Q: The target is a DUF3310 domain-containing protein from Bifidobacterium: MSSDADPVEHPAHYELSHPGLECIDLTAGMSFCMGNAVKYVWRYRSKNKPVEDLRKSLWYTHYAENRNEPVALTCRQLGIINALQHQSQTEQYEFQFWNALRFGDYPKMCRAIAMMIRLAEGKNIDDINQELES

The starting binder is a nanobody: QGQLVESGGGLVQPGGSLRLSCADAGSIFSIYFVAWYRQAPGKERELVARIIPGGSIKYADFVKGRFTISRDNAKSTLYLQMNSLKPEDTAMYYCARGYLPDDPSFAYWGQGTRVTVSA

The two are predicted to dock like this:
Amino acid sequence: MSSDADPVEHPAHYELSHPGLECIDLTAGMSFCMGNAVKYVWRYRSKNKPVEDLRKSLWYTHYAENRNEPVALTCRQLGIINALQHQSQTEQYEFQFWNALRFGDYPKMCRAIAMMIRLAEGKNIDDINQELES
Amino acid sequence: QGQLVESGGGLVQPGGSLRLSCADAGSIFSIYFVAWYRQAPGKERELVARIIPGGSIKYADFVKGRFTISRDNAKSTLYLQMNSLKPEDTAMYYCARGYLPDDPSFAYWGQGTRVTVSA
Repeated sequence: MSSDADPVEHPAHYELSHPGLECIDLTAGMSFCMGNAVKYVWRYRSKNKPVEDLRKSLWYTHYAENRNEPVALTCRQLGIINALQHQSQTEQYEFQFWNALRFGDYPKMCRAIAMMIRLAEGKNIDDINQELES
Repeated sequence: QGQLVESGGGLVQPGGSLRLSCADAGSIFSIYFVAWYRQAPGKERELVARIIPGGSIKYADFVKGRFTISRDNAKSTLYLQMNSLKPEDTAMYYCARGYLPDDPSFAYWGQGTRVTVSA
């Protein structure tokens, strides 16, 4: 159970998170920042430190926002995002993240990740809404 | 783009006043927490004041009513009115914005404006 000798990132983290989908098929061709941002949202529930992964995702997403990076998605990538939204229908803020990614909406992506972080920290949803809405 | 630009710092005598500004043209300020931090030489950066999207404001204890934070969302500008300035207020003052008010390490930061309070 303790074999960390794989020469590449643990592929199981990505497959177990979203069965039948491959993270690389979405992230390939994205910028460094957005590829990492997506990777961390994709896998955080399969990792020992889910809040840490989500914070990394937020950092990369916010960095991309501040650089005004374009988000250009192929039809294949949009198809993968559609599948991710379907798999995430019971996870409100994950659903919102994938939806925002489809439209390149950085503020909505960042707010969705921030909500996921607060939930993973065990905070009450009403308190979270007060922190993140105007 | 999205670059925070602080201004309004300078040299001032004890008891004086300064008004700091932080501009972020092209951003929708209302979606962020916004804050002023300061850092004196050899010290850690510390919160001065912050506003969250819902409008709640927090001041550091050392402010003691001397400073007022405000924002103008239409101009994407954050202000810090500093009155009754003391030598211990001498520091670089930084503007910050982000999505996690409890963890500013993930915020976007300006370059800072220097405030020097000396007789």

How does it sit?

A: Every structure and binding outcome here is computed rather than measured. Numbering is sequential along each chain, not by an antibody scheme, and residues are the binder's unless marked as the target's.

CDR3 lies across the target's helices. Tyr99 packs against target His62, Cys110 and Arg111 and, like CDR1's Tyr32, hydrogen-bonds to target Glu65. Leu100 meets target Leu58 and Ala114. In CDR2, Pro53 and Gly54 hold the target's C-terminal tail.

Q: Is the interaction likely to be reinforced by Pro53Trp + Tyr99Phe + Leu100Tyr?

A: No, likely greatly undermined, with no reliable pose. Phenylalanine lacks the hydroxyl Tyr99 offers target Glu65, and the larger rings at 53 and 100 may crowd target Leu132 and Leu58.

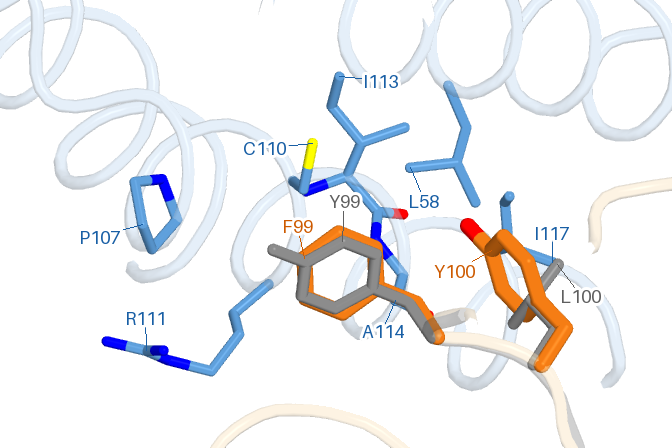
Tyr99Phe + Leu100Tyr on the earlier pose near target Leu58, Cys110 and Ala114, with old side chains gray, new ones orange and target residues blue. These views use one predicted model apiece and draw its polar contacts as dashes; the text counts only contacts that most of the models share.

Q: Is the effect of Phe29Ser + Gly54Ser + Ser56Gly on affinity positive, negative or null?

A: Negative, as predicted, and placement becomes uncertain. Only Gly54 has a steady contact beforehand, a backbone hydrogen bond with target Glu133. Losing Phe29 might instead unsettle CDR1.

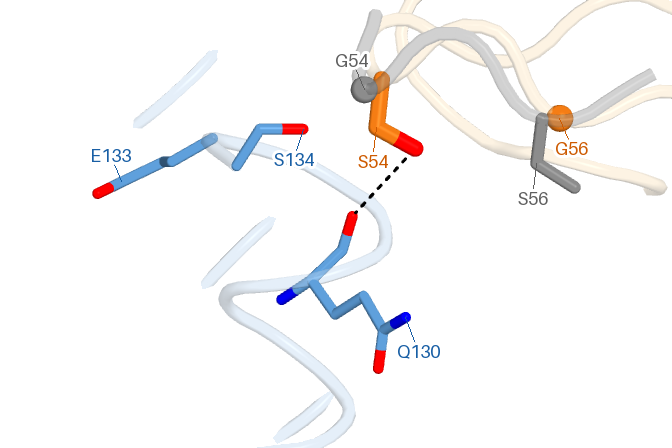
Gly54Ser + Ser56Gly beside target Gln130, Glu133 and Ser134.

Q: Which way does Ser30Pro + Gly98Ala + Pro101Asn shift affinity?

A: Downward; it likely drops. The original residues only graze target Ser134, His62 and Arg118, and the variant has no dependable pose. Changes involving glycine and proline may distort the loops.

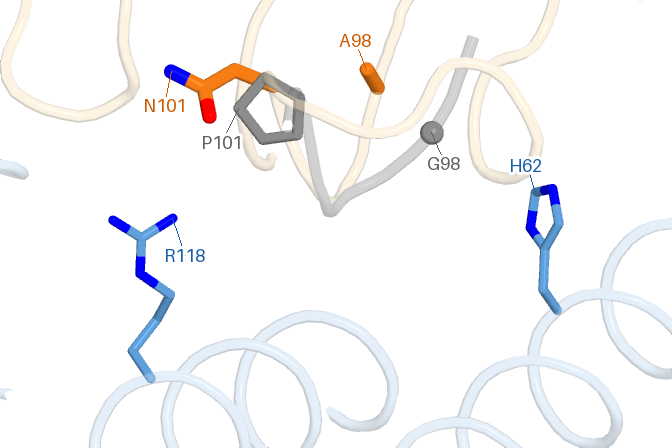
Pro101Asn + Gly98Ala with target His62 and Arg118.

Q: Does Ile52Ser + Gly54Ser + Ser56Arg + Phe106Leu reinforce the interaction?

A: No, it is likely left about as is. In a shifted pose, both serines hydrogen-bond to target Glu131's backbone, and Arg56 rests against that residue. Position 106 trades target Arg55 and Trp59 for target Leu58 and Ala114. Losses, including Arg97's bond to target Asn66, may offset the gains. The start remains the working design.

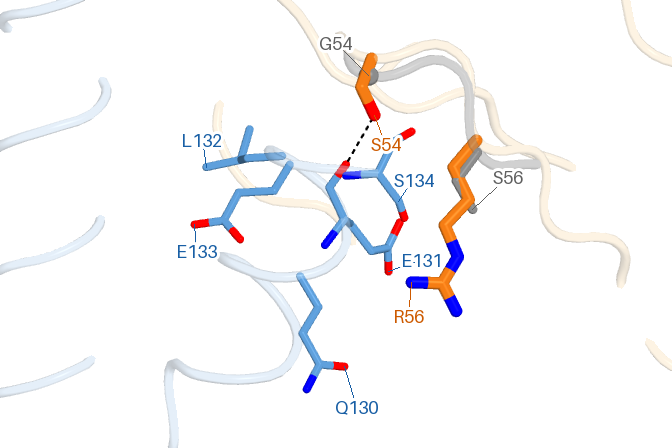
Gly54Ser + Ser56Arg along target Gln130 to Ser134, with the old binder laid onto the new pose.

Q: What sign does the effect of Tyr32Thr + Tyr99Phe + Tyr108Leu take?

A: Strongly negative for predicted affinity. No clear pose emerges. Both tyrosines bonding to target Glu65 go, as does the ring against target Asn66, suggesting that this polar patch favors tyrosine's reach and hydroxyl.

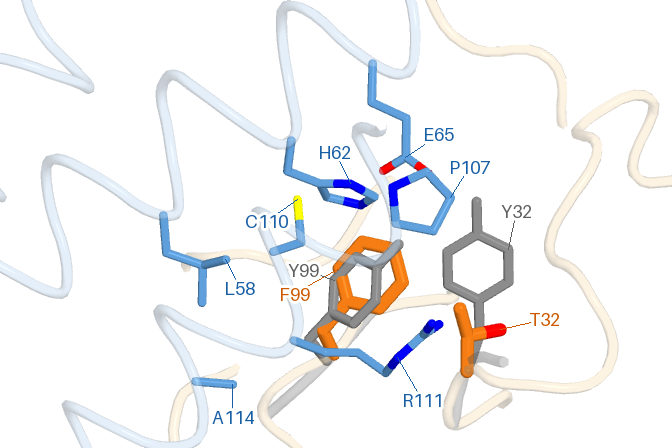
Tyr99Phe + Tyr32Thr on the earlier pose, near target His62, Glu65 and Pro107.

Q: Predict how Ile31Val + Pro53His + Gly54Tyr shifts affinity.

A: Downward; affinity likely falls, and the pose is unresolved. Valine shortens the side chain touching target Pro107, while histidine and tyrosine may be too bulky where CDR2 meets target Leu132 and Glu133.

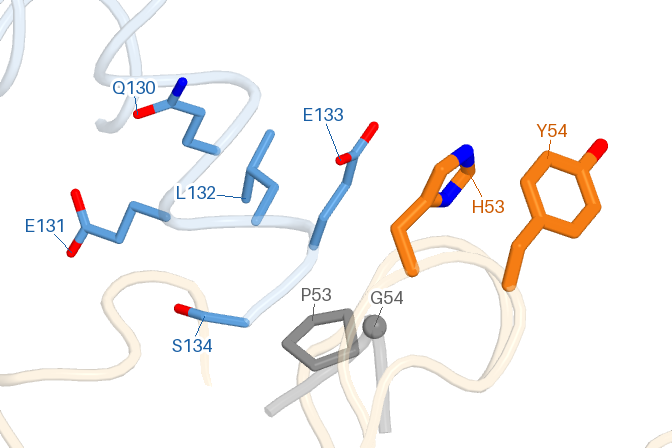
Pro53His + Gly54Tyr beside target Gln130 to Ser134.

Q: Is binding reinforced by Ile52Tyr + Arg97Thr + Tyr99Val + Phe106Arg?

A: No, likely severely undermined, without a trustworthy pose. Valine probably cannot fill Tyr99's place, nor threonine reach target Asn66. Arg106 also puts positive charge where phenylalanine lies against target Arg55 and Trp59.

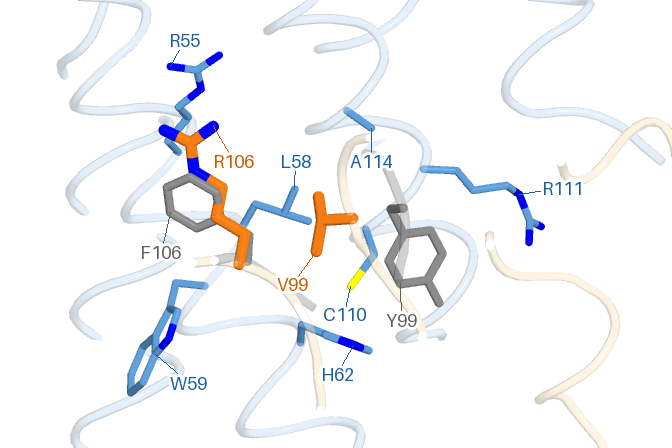
Tyr99Val + Phe106Arg on the earlier pose, near target Arg55, Trp59 and His62.

Q: Is Pro53Ser + Pro101Gln + Asp103Tyr positive, negative or null for affinity?

A: Strongly negative, by prediction. The binder cannot be placed reliably. This step removes Asp103's salt bridge to target Arg55, along with prolines that may brace the loops near target Leu132 and Arg118.

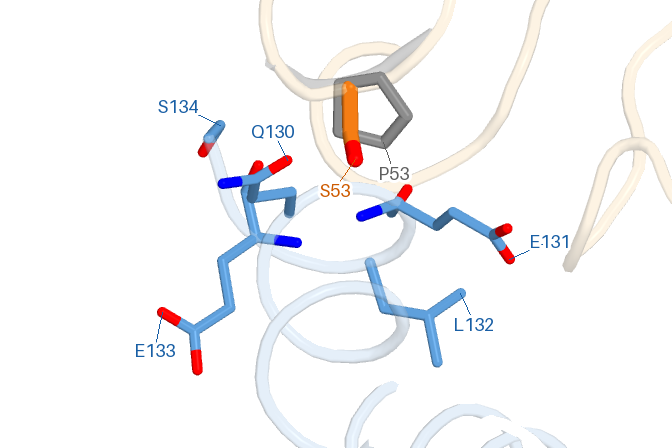
Pro53Ser on the earlier pose, beside target Gln130 to Ser134.

Q: In which direction does Ile31Ser + Ile52Ala + Gly54Ser move affinity?

A: Upward; affinity likely rises, and this becomes the working design. The pose shifts. Ser31 keeps the contact with target Pro107 and adds a backbone hydrogen bond to target Arg111. Ala52 settles against target Glu131, which isoleucine only brushes. Ser54 bonds to that residue's backbone, replacing glycine's bond to target Glu133, and Phe33 gains packing on target Glu131 and Leu132.

A small residue at 52 may let the tail approach. Gly54Ser is no guarantee, though, since it also appears in a losing step and a neutral one.

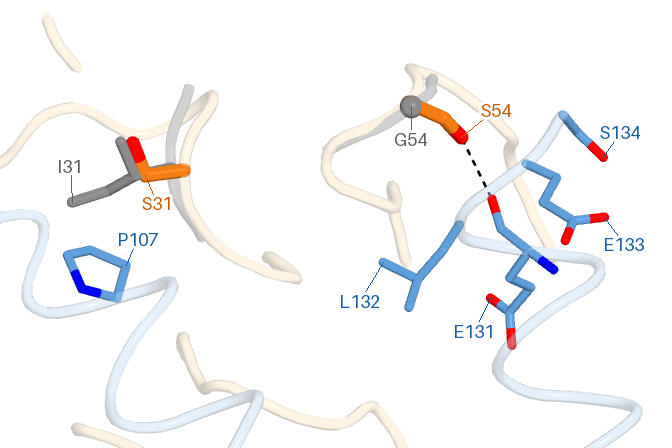
Gly54Ser + Ile31Ser near target Pro107, Glu131 and Leu132, with the old binder laid onto the new pose.

Q: Is the interaction likely to be reinforced by Ser56Arg + Pro104Arg + Ser105Gly + Phe106Gly?

A: Yes, likely reinforced, and all four replacements carry forward. With another shift in pose, Arg56 reaches target Gln130's backbone, where serine hardly meets the tail. Unlike the proline, Arg104 packs against target Arg55 and makes a backbone hydrogen bond to it, despite their like charges.

Gly105 makes little contact, while Gly106 exchanges packing on target Leu58 for a backbone bond to target His62. The glycines may let CDR3's main chain come closer. Ser54 gains further bonds to the tail, although Ser31 loses its hold on target Pro107 and Arg111.

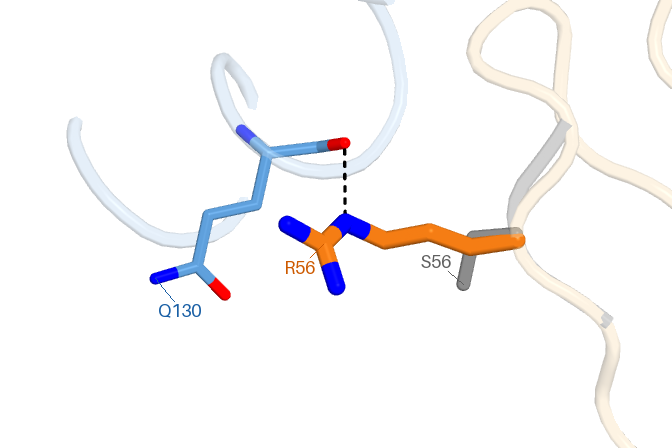
Ser56Arg beside target Gln130, with the old binder laid onto the new pose.

Q: What is the effect of Ser31Thr + Val34Ser + Ala107Tyr on affinity?

A: Positive in the predictions, making this the working design. Thr31 regains packing on target Pro107, plausibly through its added methyl group. Positions 34 and 107 have no steady target contact before or after, so any contribution is probably indirect. Target Arg55 loses a salt bridge with Asp102, but is also relieved of Arg104's nearby charge.

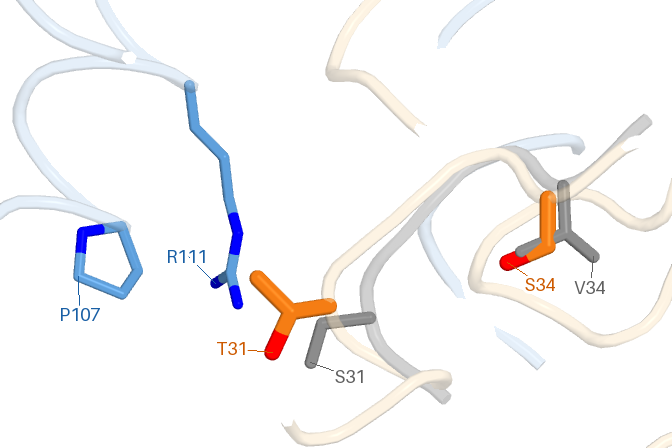
Ser31Thr + Val34Ser with target Pro107 and Arg111.

Q: Predict the direction for Tyr99Arg + Arg104Tyr + Gly106Gln.

A: Downward; affinity likely drops sharply. No convincing pose remains. Arginine probably suits Tyr99's niche beside target Arg111 poorly, Tyr104 cannot keep Arg104's salt bridge to target Glu121, and glutamine may hinder the backbone's approach to target His62.

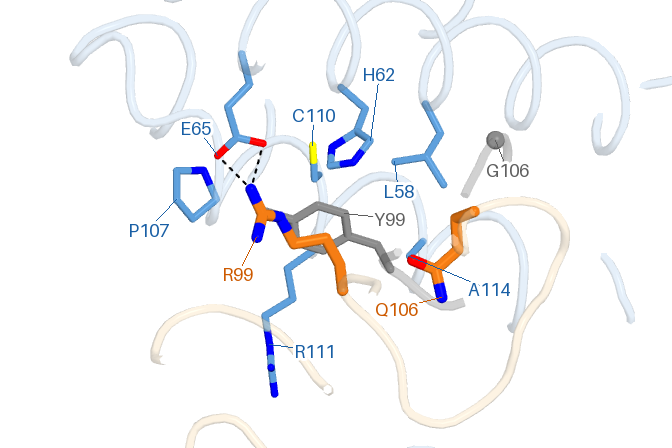
Tyr99Arg + Gly106Gln among target Leu58, His62, Glu65 and Arg111.

Q: Does Ala52Thr + Ser54Gly + Arg104Pro reinforce binding?

A: No, it likely undermines it. Position 52 swaps packing on target Glu131 for a bond to target Ser134's backbone. Gly54 loses serine's bonds to target Gln130 and Glu131, and Pro104 lets go of target Arg55 and Glu121. Those losses apparently outweigh the gains.

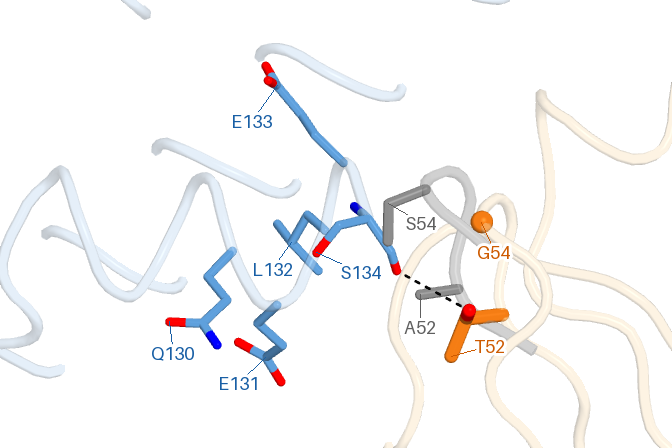
Ser54Gly + Ala52Thr along target Gln130 to Ser134.

Q: Is the effect of Phe33Val + Arg56Ser + Tyr99Asp + Arg104His positive, negative or null?

A: Strongly negative for expected affinity, with no settled pose. Aspartate removes Tyr99's ring and brings negative charge near target Glu65. The other, shorter side chains may fall short of target Glu131, Gln130 and Glu121.

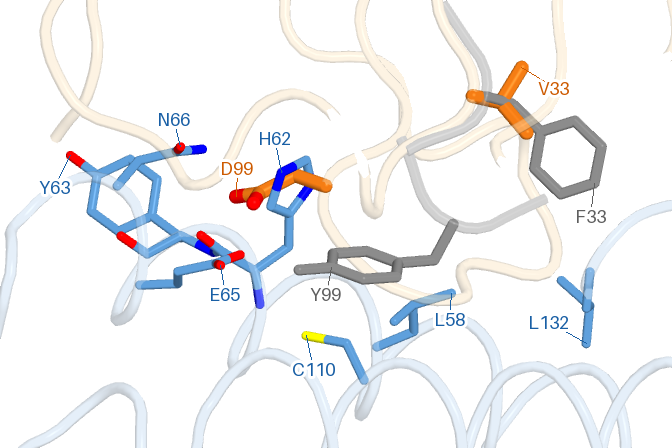
Tyr99Asp + Phe33Val on the earlier pose, near target His62, Glu65 and Leu132.

Q: Which way does Pro53Leu + Ser54Gly + Arg104Tyr shift affinity?

A: Downward; it likely drops. Leu53 preserves packing on target Leu132, but Gly54 trades serine's network for a backbone bond to target Glu133. Tyr104 makes no lasting contact, and Ala52 leaves target Glu131. This again points to Ser54 and Arg104 without separating them.

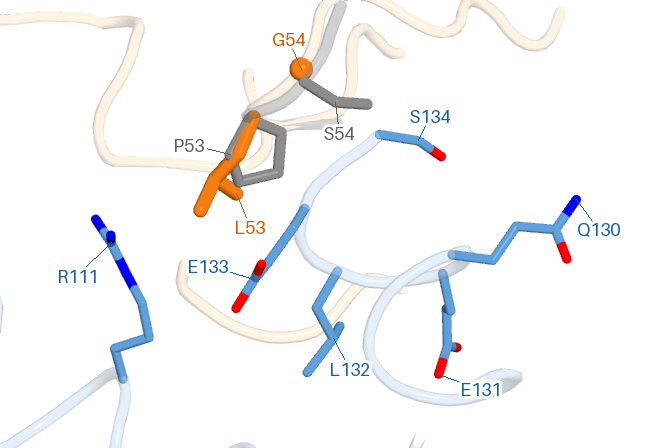
Ser54Gly + Pro53Leu near target Arg111 and Gln130 to Ser134.

Q: Which design comes out best overall?

A: The one carrying Ile31Thr + Val34Ser + Ile52Ala + Gly54Ser + Ser56Arg + Pro104Arg + Ser105Gly + Phe106Gly + Ala107Tyr, predicted to bind far better than the start through a confidently modelled interface: QGQLVESGGGLVQPGGSLRLSCADAGSIFSTYFSAWYRQAPGKERELVARIAPSGRIKYADFVKGRFTISRDNAKSTLYLQMNSLKPEDTAMYYCARGYLPDDRGGYYWGQGTRVTVSA

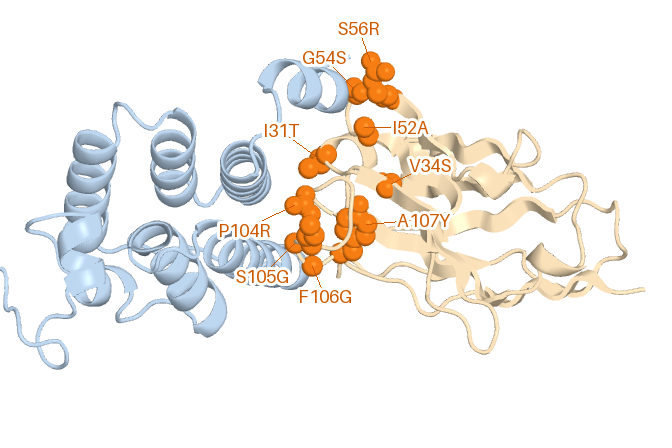
The whole complex, with the target pale blue, the binder pale orange and side chains differing from the start as orange spheres.

Q: What does this target want from a binder?

A: Replacements always come in groups here, so individual roles are inferred. On the helices, the predictions favor Tyr99, its ring among target Leu58, His62, Pro107, Cys110 and Arg111, and its hydroxyl joining Tyr32's at target Glu65. Leu100 and Thr31 add nonpolar packing, while Arg97 and Tyr108 meet target Asn66. Arginine at 104 reaches target Glu121, and glycine at 106 offers its backbone to target His62.

At the tail, they favor a small Ala52, a compact Pro53, and hydrogen-bond donors, Ser54 and Arg56, for the target's exposed backbone. They disfavor crowding positions 53 and 54 with rings, giving up Ser54 and Arg104 together, and especially replacing Tyr99, which accompanies a large predicted loss every time.